Student: The target is glucose-6-phosphate 1-epimerase from flowering plants: MGHSAAVWDYRAATEITKDWNGADKIVLRSPRGASARVSLHGGQVTSWRNDQGEELLFTSSKAIFKPPKAVRGGIPICFPQFGNCRSLEQHGFARNKIWTIDENPPPLSPNDSHAKSFIDLLLKPSEEDLKCWPHSFEFRLRVSLAADGSLALISRIRNVNGKPFSFSFAYHTYLSVSDISEVRIEGLETLDYLDNLCQKERFTEQGDAITFESEVDRVYLSTPNVVAVLDHERKRTYVIRKDGLPDVVVWNPWEKKSKSMVDFGDDEYKQMLCVDGAVIEKPVTLKPGEEWTGRVELSVVASTLCSEQFDVQRGMVF

The starting design is a 64-residue minibinder: MDDRYLTYEEFFAELRRLRREFRGRVNREAFRRFVADLRERLASGERFTRSELRRLFDEFARRQ

Folding the sequences together gives this model.
């Protein structure tokens, strides 16, 4: 672009610090000033900021920072289940574990080597995990931040067990919105969904877009790979690209559910929306040695003309 | 006449208008995939003018 052709050093753009809870935290930075923060606790992205320093993810002001529980906000990883099962914690154990840094990550592809910072995190089952879910796996999570400020999460889960196993998965993505009543989701029209408020009964989306006037807790099935969240008041569009994630969970707790959650402010539902790339209806089954990849990429476009690009100007940019 | 590139908000608004206009006149499954492809192209960096979107919808309908 319109600056020196200096080689971007992704290692200099990545730093490791401690959060207030003592867990390691990684900060990823882009050359244009965007940033993301990833906690080793849960492999959870806790912050994603644009080049103007605006926070794009929601975290509750009442979030409880008490290990092993996941923090209410950011992007918790739901694995090996979404929801509740008698033998596993709600949304699985991955978001409640300390992950380790992969010291030997796969290299970036040649098309990605410029202007992208990343970190790879590893999760392997503990003895306790194997007691309640007796399947050996290796889970590698790559979190990367592109020059344009786009955030990508790539999960690779390999069955290192001697028997097949199945799992559900979600990137439980808390987007910051100005006012939920002014937000629309595009890309889910005409699709079937399971309504968690109606005993998972199956319905067909009748609207041309999804809008919000009460609690929503739905699993949209076999969705297109691109979904957009339009924040009219803030004049901001989140674009969600996904691969390997056939389902989308849309969740906003609204007033009543919010008041019942100790780690969530009573009125904070107005400023958040969860849109999760997920595998829920048909769990992934891995034979021994098989690997599943689930990708999500989040980007944001401000509606002003001056937000499109500089040095790479009008009409042809991210 | 100003046929400028649409912002994301304008693109989705125009897409909604065109979807309503063509609903019932085209094959439902093919139409859903056509519309999803336009969103994918936008997400990949392509930009559209209002007249380009109209042309694309007219061409799609003609081929049905």
């Amino acid at each position: 672009m319109g600056h020196s052709a200096a080689v971007w050093d992704y290692r200099a753009a990545t730093e490791i610090t401690k959060d207030w809870n003592g867990a390691d935290k990684i900060v990823l930075r882009s050359p244009r000033g965007a940033s993301a923060r990833v906690s080793l606790h849960g492999g959870q992205v806790t912050s994603w900021r644009n080049d103007q320093g605006e926070e794009l993810l929601f975290t509750s002001s009442k979030a409880i920072f008490k290990p092993p529980k996941a923090v209410r906000g950011g992007i918790p990883i739901c694995f090996p289940q979404f929801g509740n099962c008698r033998s596993l914690e709600q949304h699985g154990f991955a978001r409640n574990k300390i992950w380790t840094i992969d010291e030997n990550p796969p290299p970036l592809s040649p098309n990605d080597s410029h202007a992208k910072s990343f970190i790879d995190l590893l999760l392997k089952p503990s003895e306790e995990d194997l007691k309640c879910w007796p399947h050996s796996f290796e889970f590698r999570l790559r979190v990367s931040l592109a020059a344009d400020g786009s955030l990508a999460l790539i999960s690779r889960i390999r069955n290192v067990n001697g028997k097949p196993f199945s799992f559900s998965f979600a990137y439980h993505t808390y987007l910051s919105v100005s006012d939920i009543s002014e937000v629309r989701i595009e890309g889910l029209e005409t699709l079937d969904y399971l309504d968690n408020l109606c005993q998972k009964e199956r319905f067909t989306e009748q609207g041309d877009a999804i809008t919000f006037e009460s609690e929503v807790d739905r699993v949209y099935l076999s969705t297109p790979n691109v979904v957009a969240v339009l924040d009219h008041e803030r004049k901001r569009t989140y674009v969600i690209r996904k691969d390997g994630l056939p389902d989308v969970v849309v969740w906003n707790p609204w007033e009543k559910k919010s008041k019942s959650m100790v780690d969530f402010g009573d009125d904070e539902y107005k400023q958040m929306l969860c849109v999760d790339g997920a595998v829920i209806e048909k769990p992934v089954t891995l034979k021994p040695g098989e690997e599943w990849t689930g990708r999500v990429e989040l980007s944001v476009v401000a509606s002003t003309l001056c937000s499109e690009q500089f040095d790479v100007q009008r009409g042809m940019v991210f | 006449m100003d046929d400028r590139y649409l912002t994301y908000e304008e693109f989705f608004a125009e897409l909604r208008r065109l979807r309503r206009e063509f609903r019932g006149r085209v094959n439902r499954e093919a139409f859903r995939r056509f519309v999803a492809d336009l969103r994918e192209r936008l997400a990949s960096g392509e930009r559209f003018t209002r007249s380009e979107l109209r042309r694309l919808f007219d061409e799609f309908a003609r081929r049905q």

Tutor: All structures and outcomes here are computed predictions of the binding interface, not measurements.

Student: What happens with Y8M and F12W in the binder's first helix, plus R39Y in its second?

Tutor: This variant ranks worse. In the starting design, Y8 lies against the target's T237, V239 and V301, and F12 against its E186, A228 and L230. The binder's R39 touches the target's G187 and V226 and forms a salt bridge with E189, which tyrosine cannot do. The variant has no reliable placement, and any of the substitutions could be responsible.

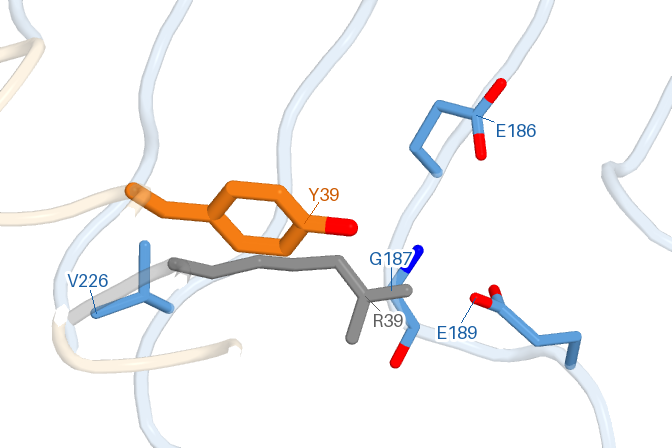
R39Y near the target's E186, G187, E189 and V226, with the old side chain gray, the new one orange and target residues blue. Each close-up shows one of several predicted models, with close polar atoms joined by dashes; a bond that most other predictions lack is treated as absent in the text.

Student: How about Y8F, with R19A in the first helix and R23N in the following loop?

Tutor: It also ranks below the start, and its position is uncertain. Y8F only removes a hydroxyl, while the other substitutions remove salt bridges, from the binder's R19 to the target's E189 and from R23 to the target's D208. Lost charge pairing is a plausible cause, but nothing isolates it.

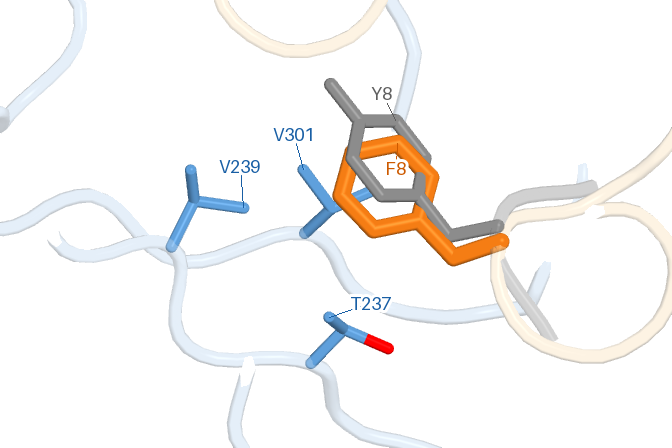
Y8F, overlaid on the earlier pose, beside the target's T237, V239 and V301.

Student: What about E9F alone, in the first helix?

Tutor: That is predicted to improve binding, so it becomes the current lead. The glutamate made a hydrogen bond to the target's H232. Phenylalanine instead nestles against the target's L230, H232, K235 and R236. Lysine and arginine have long hydrocarbon stems, so burying a ring here probably offers more than the polar contact did.

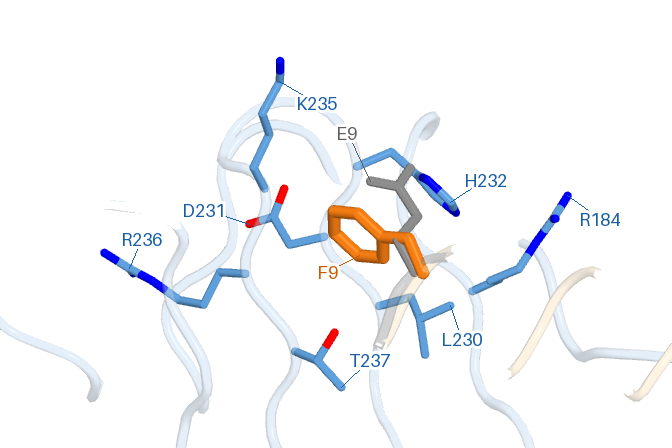
E9F among the target's R184, L230, D231, H232, K235, R236 and T237.

Student: And R20V, further along that helix?

Tutor: It ranks far worse than the current lead. The binder's R20 forms a salt bridge with the target's D208, and valine has neither the charge nor the reach. That loss may be why the variant finds no dependable pose.

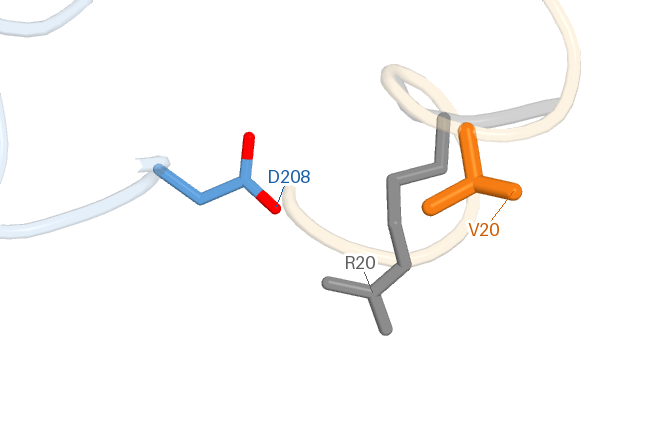
R20V, overlaid on the earlier pose, with the target's D208.

Student: R28K, in the second helix, keeps the charge. How does it fare?

Tutor: It is expected to hurt badly, leaving the binder's placement unresolved. R28 has no stable contact with the target in the current lead, so the contacts do not explain this.

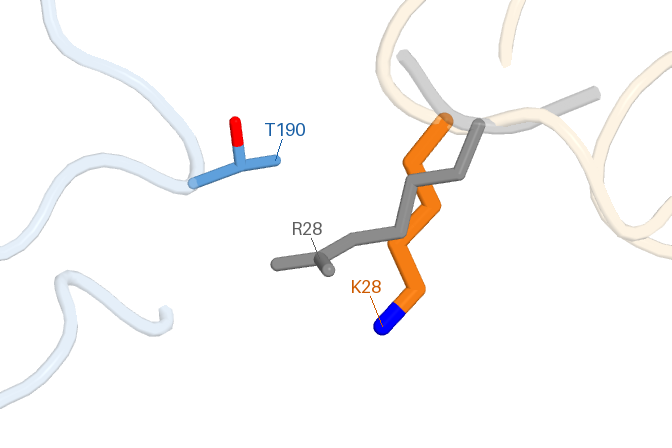
R28K, overlaid on the earlier pose, near the target's T190.

Student: What does R32Q do, a turn further on?

Tutor: Predicted binding is severely impaired. The binder's R32 hydrogen-bonds to the target's T190. Glutamine can also make hydrogen bonds, but it is shorter and neutral, and may not reach. With no trustworthy pose, that remains an inference.

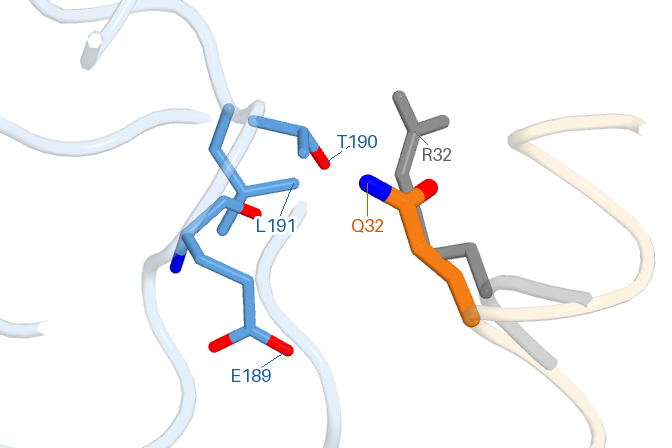
R32Q, overlaid on the earlier pose, beside the target's E189, T190 and L191.

Student: Suppose F9N is combined with R39Q and E40Q in the second helix?

Tutor: The combination ranks much worse and cannot be placed with confidence. It gives up the binder's ring against the target's L230 and H232, and the charge that pairs with the target's E189. It also alters the binder's E40, which rests on the target's V226. Their separate costs are unknown.

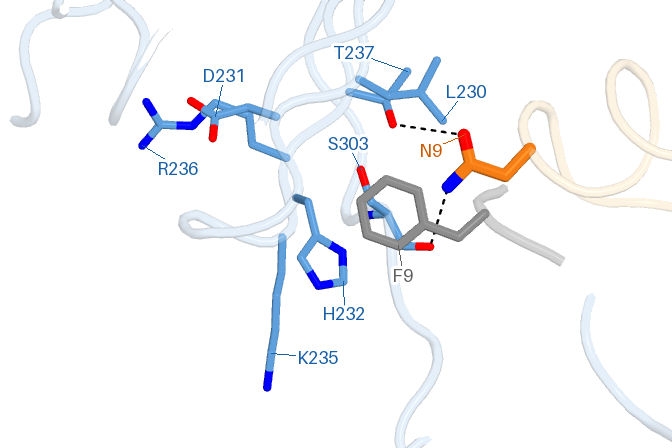
F9N with the target's L230, D231, H232, K235, R236, T237 and S303.

Student: What about S44R, at the end of the second helix?

Tutor: Expect it to hurt considerably. The binder's serine only grazes the target's R241. Arginine would bring bulk and a like charge to that spot, which could explain why no clear binding position emerges.

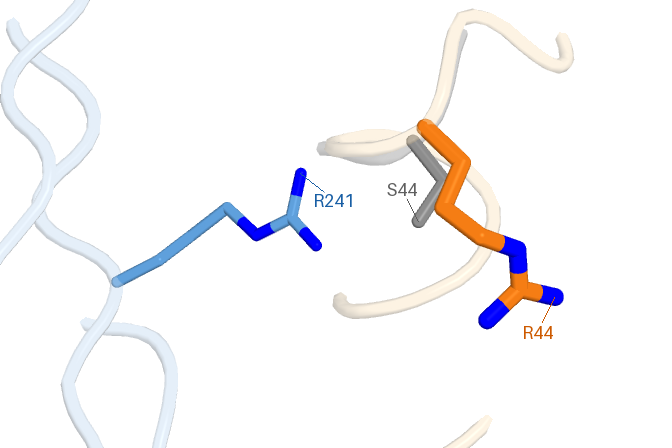
S44R, overlaid on the earlier pose, near the target's R241.

Student: And R19Y on its own?

Tutor: That ranks far below the current lead, where the binder's R19 forms salt bridges with the target's E186 and E189 and a hydrogen bond to the backbone of D208. The tyrosine variant has no credible pose. This acidic patch seems to need a positive partner, which would also fit the earlier variant containing R19A.

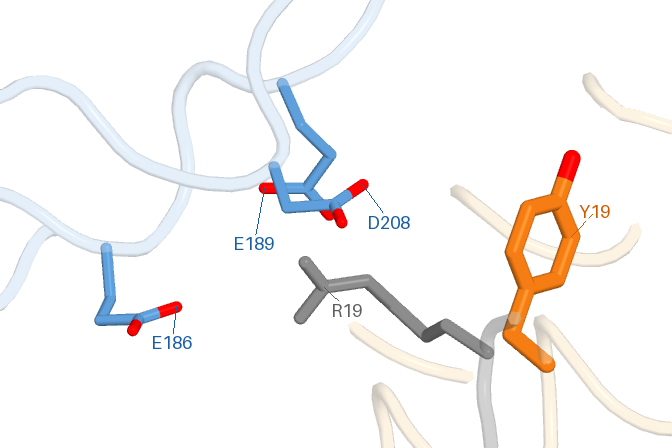
R19Y, overlaid on the earlier pose, with the target's E186, E189 and D208.

Student: How does R23H compare?

Tutor: It is predicted to impair binding sharply. Histidine is shorter and mostly neutral, so it probably cannot keep the salt bridge from the binder's loop to the target's D208. Again the placement is uncertain. Since even R28K has that effect, the current lead's pose may simply be fragile, which calls for caution about each explanation.

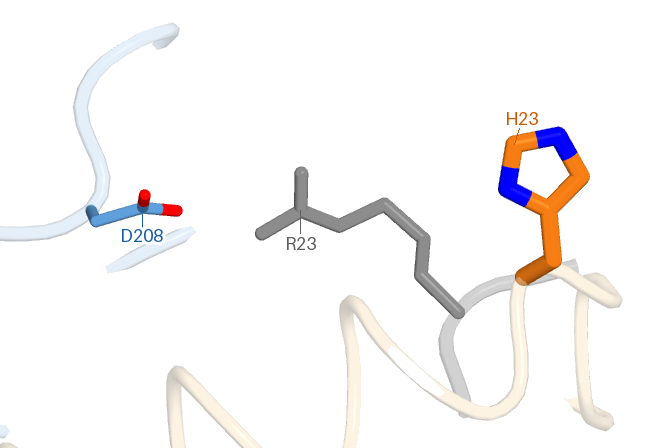
R23H, overlaid on the earlier pose, beside the target's D208.

Student: What if Y8V comes with V35M and A43F, both in the second helix?

Tutor: This variant ranks better and takes over as the current lead, keeping F9. The binder's A43 touched the target's V226 and R241. F43 spreads across the target's V226, A228, T237, V239 and V301, and makes a backbone hydrogen bond with R241. The smaller V8 keeps contact with the target's T237 but leaves V301, so the new ring may be using room the tyrosine vacates.

The binder's M35 lies against the target's E189, which valine hardly reached. Elsewhere, the binder's R19 and R32 settle against the target's D208 and L191, respectively, while F12 loses the target's A228. Better coverage of the hydrophobic strands is a reasonable explanation, but no substitution gets the credit alone.

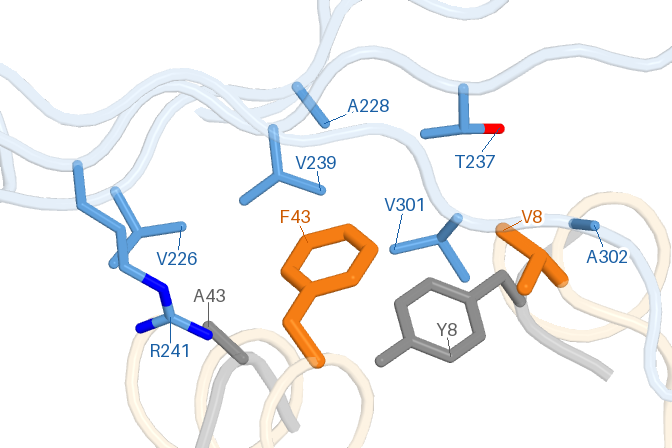
A43F and Y8V with the target's V226, A228, T237, V239, R241, V301 and A302.

Student: What does D3E do, near the binder's N terminus?

Tutor: It ranks about the same and is not kept. Neither acidic side chain makes a lasting contact with the target from this loop, so the extra methylene presumably matters little.

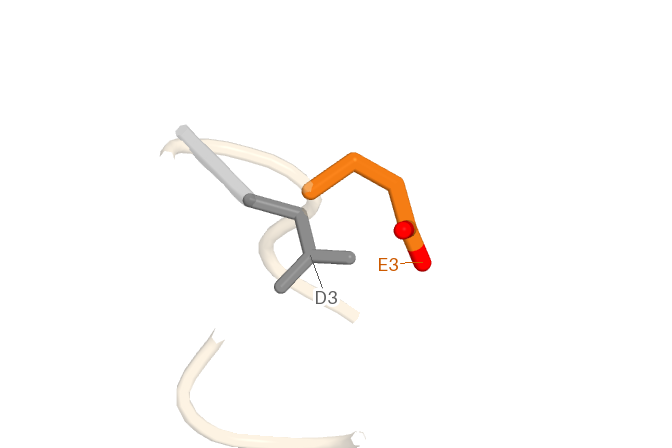
D3E, with no target residue close enough to be drawn.

Student: And R47P, in the loop after the second helix?

Tutor: It is expected to help greatly, and it joins the current lead. The arginine had no consistent partner, whereas proline rests against the target's E308. More contacts appear at a distance. The binder's Y5 meets the target's C306, its F9 meets T304, and its V8 makes a backbone-to-backbone hydrogen bond with the target's L305. Proline restricts the backbone, so it may shape the loop in a way that lets this C-terminal stretch of the target lie along the binder.

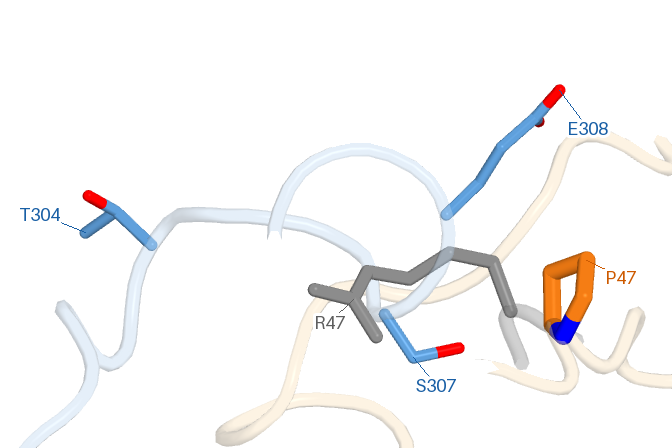
R47P near the target's T304, S307 and E308.

Student: How about L42N, in the second helix?

Tutor: It ranks worse, so leucine stays. The binder's L42 presses against the target's S307, and with asparagine that contact becomes a backbone hydrogen bond. The binder's F12 regains the target's A228, but R39 loses the target's G187. The hydrogen bond apparently does not make up for the lost nonpolar packing.

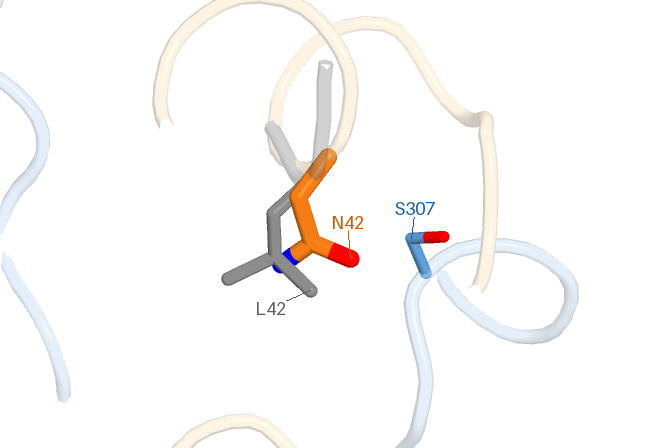
L42N beside the target's S307.

Student: Which design comes out best overall?

Tutor: The one carrying Y8V, E9F, V35M, A43F and R47P, which ranks far better than the start and has a confidently predicted interface: MDDRYLTVFEFFAELRRLRREFRGRVNREAFRRFMADLRERLFSGEPFTRSELRRLFDEFARRQ

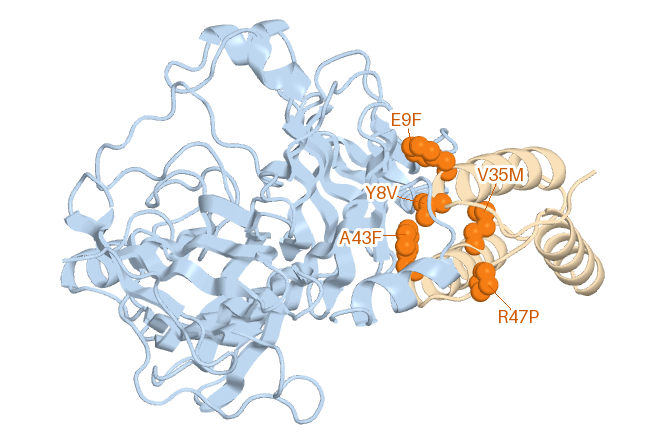
The whole final complex, with the target pale blue, the binder pale orange and side chains that differ from the start as orange spheres.

Student: So what does this target want from a binder?

Tutor: The predictions favor aromatic rings over its exposed strands. The binder's F9 covers the target's L230, H232 and K235, F12 covers E186 and L230, and F43 covers V226, A228, T237 and V239. A small side chain at binder position 8 and methionine at 35 accompany F43, though their own contributions are not isolated.

They also favor long, positive side chains facing the acidic patch. In the final model, the binder's R19, R20 and R23 pair with the target's D208, R16 with E186, and R39 with E189. The binder's R28 and R32 hydrogen-bond to the target's T190, R28 through that residue's backbone.

Along the target's stretch from S303 to E308, they favor backbone pairing with binder positions 8 and 9, leucine at 42 and proline at 47. They argue against shortening or neutralizing the arginines at binder positions 19, 20, 23 and 32, using lysine at 28, making 42 polar, or placing arginine at 44, next to the target's R241.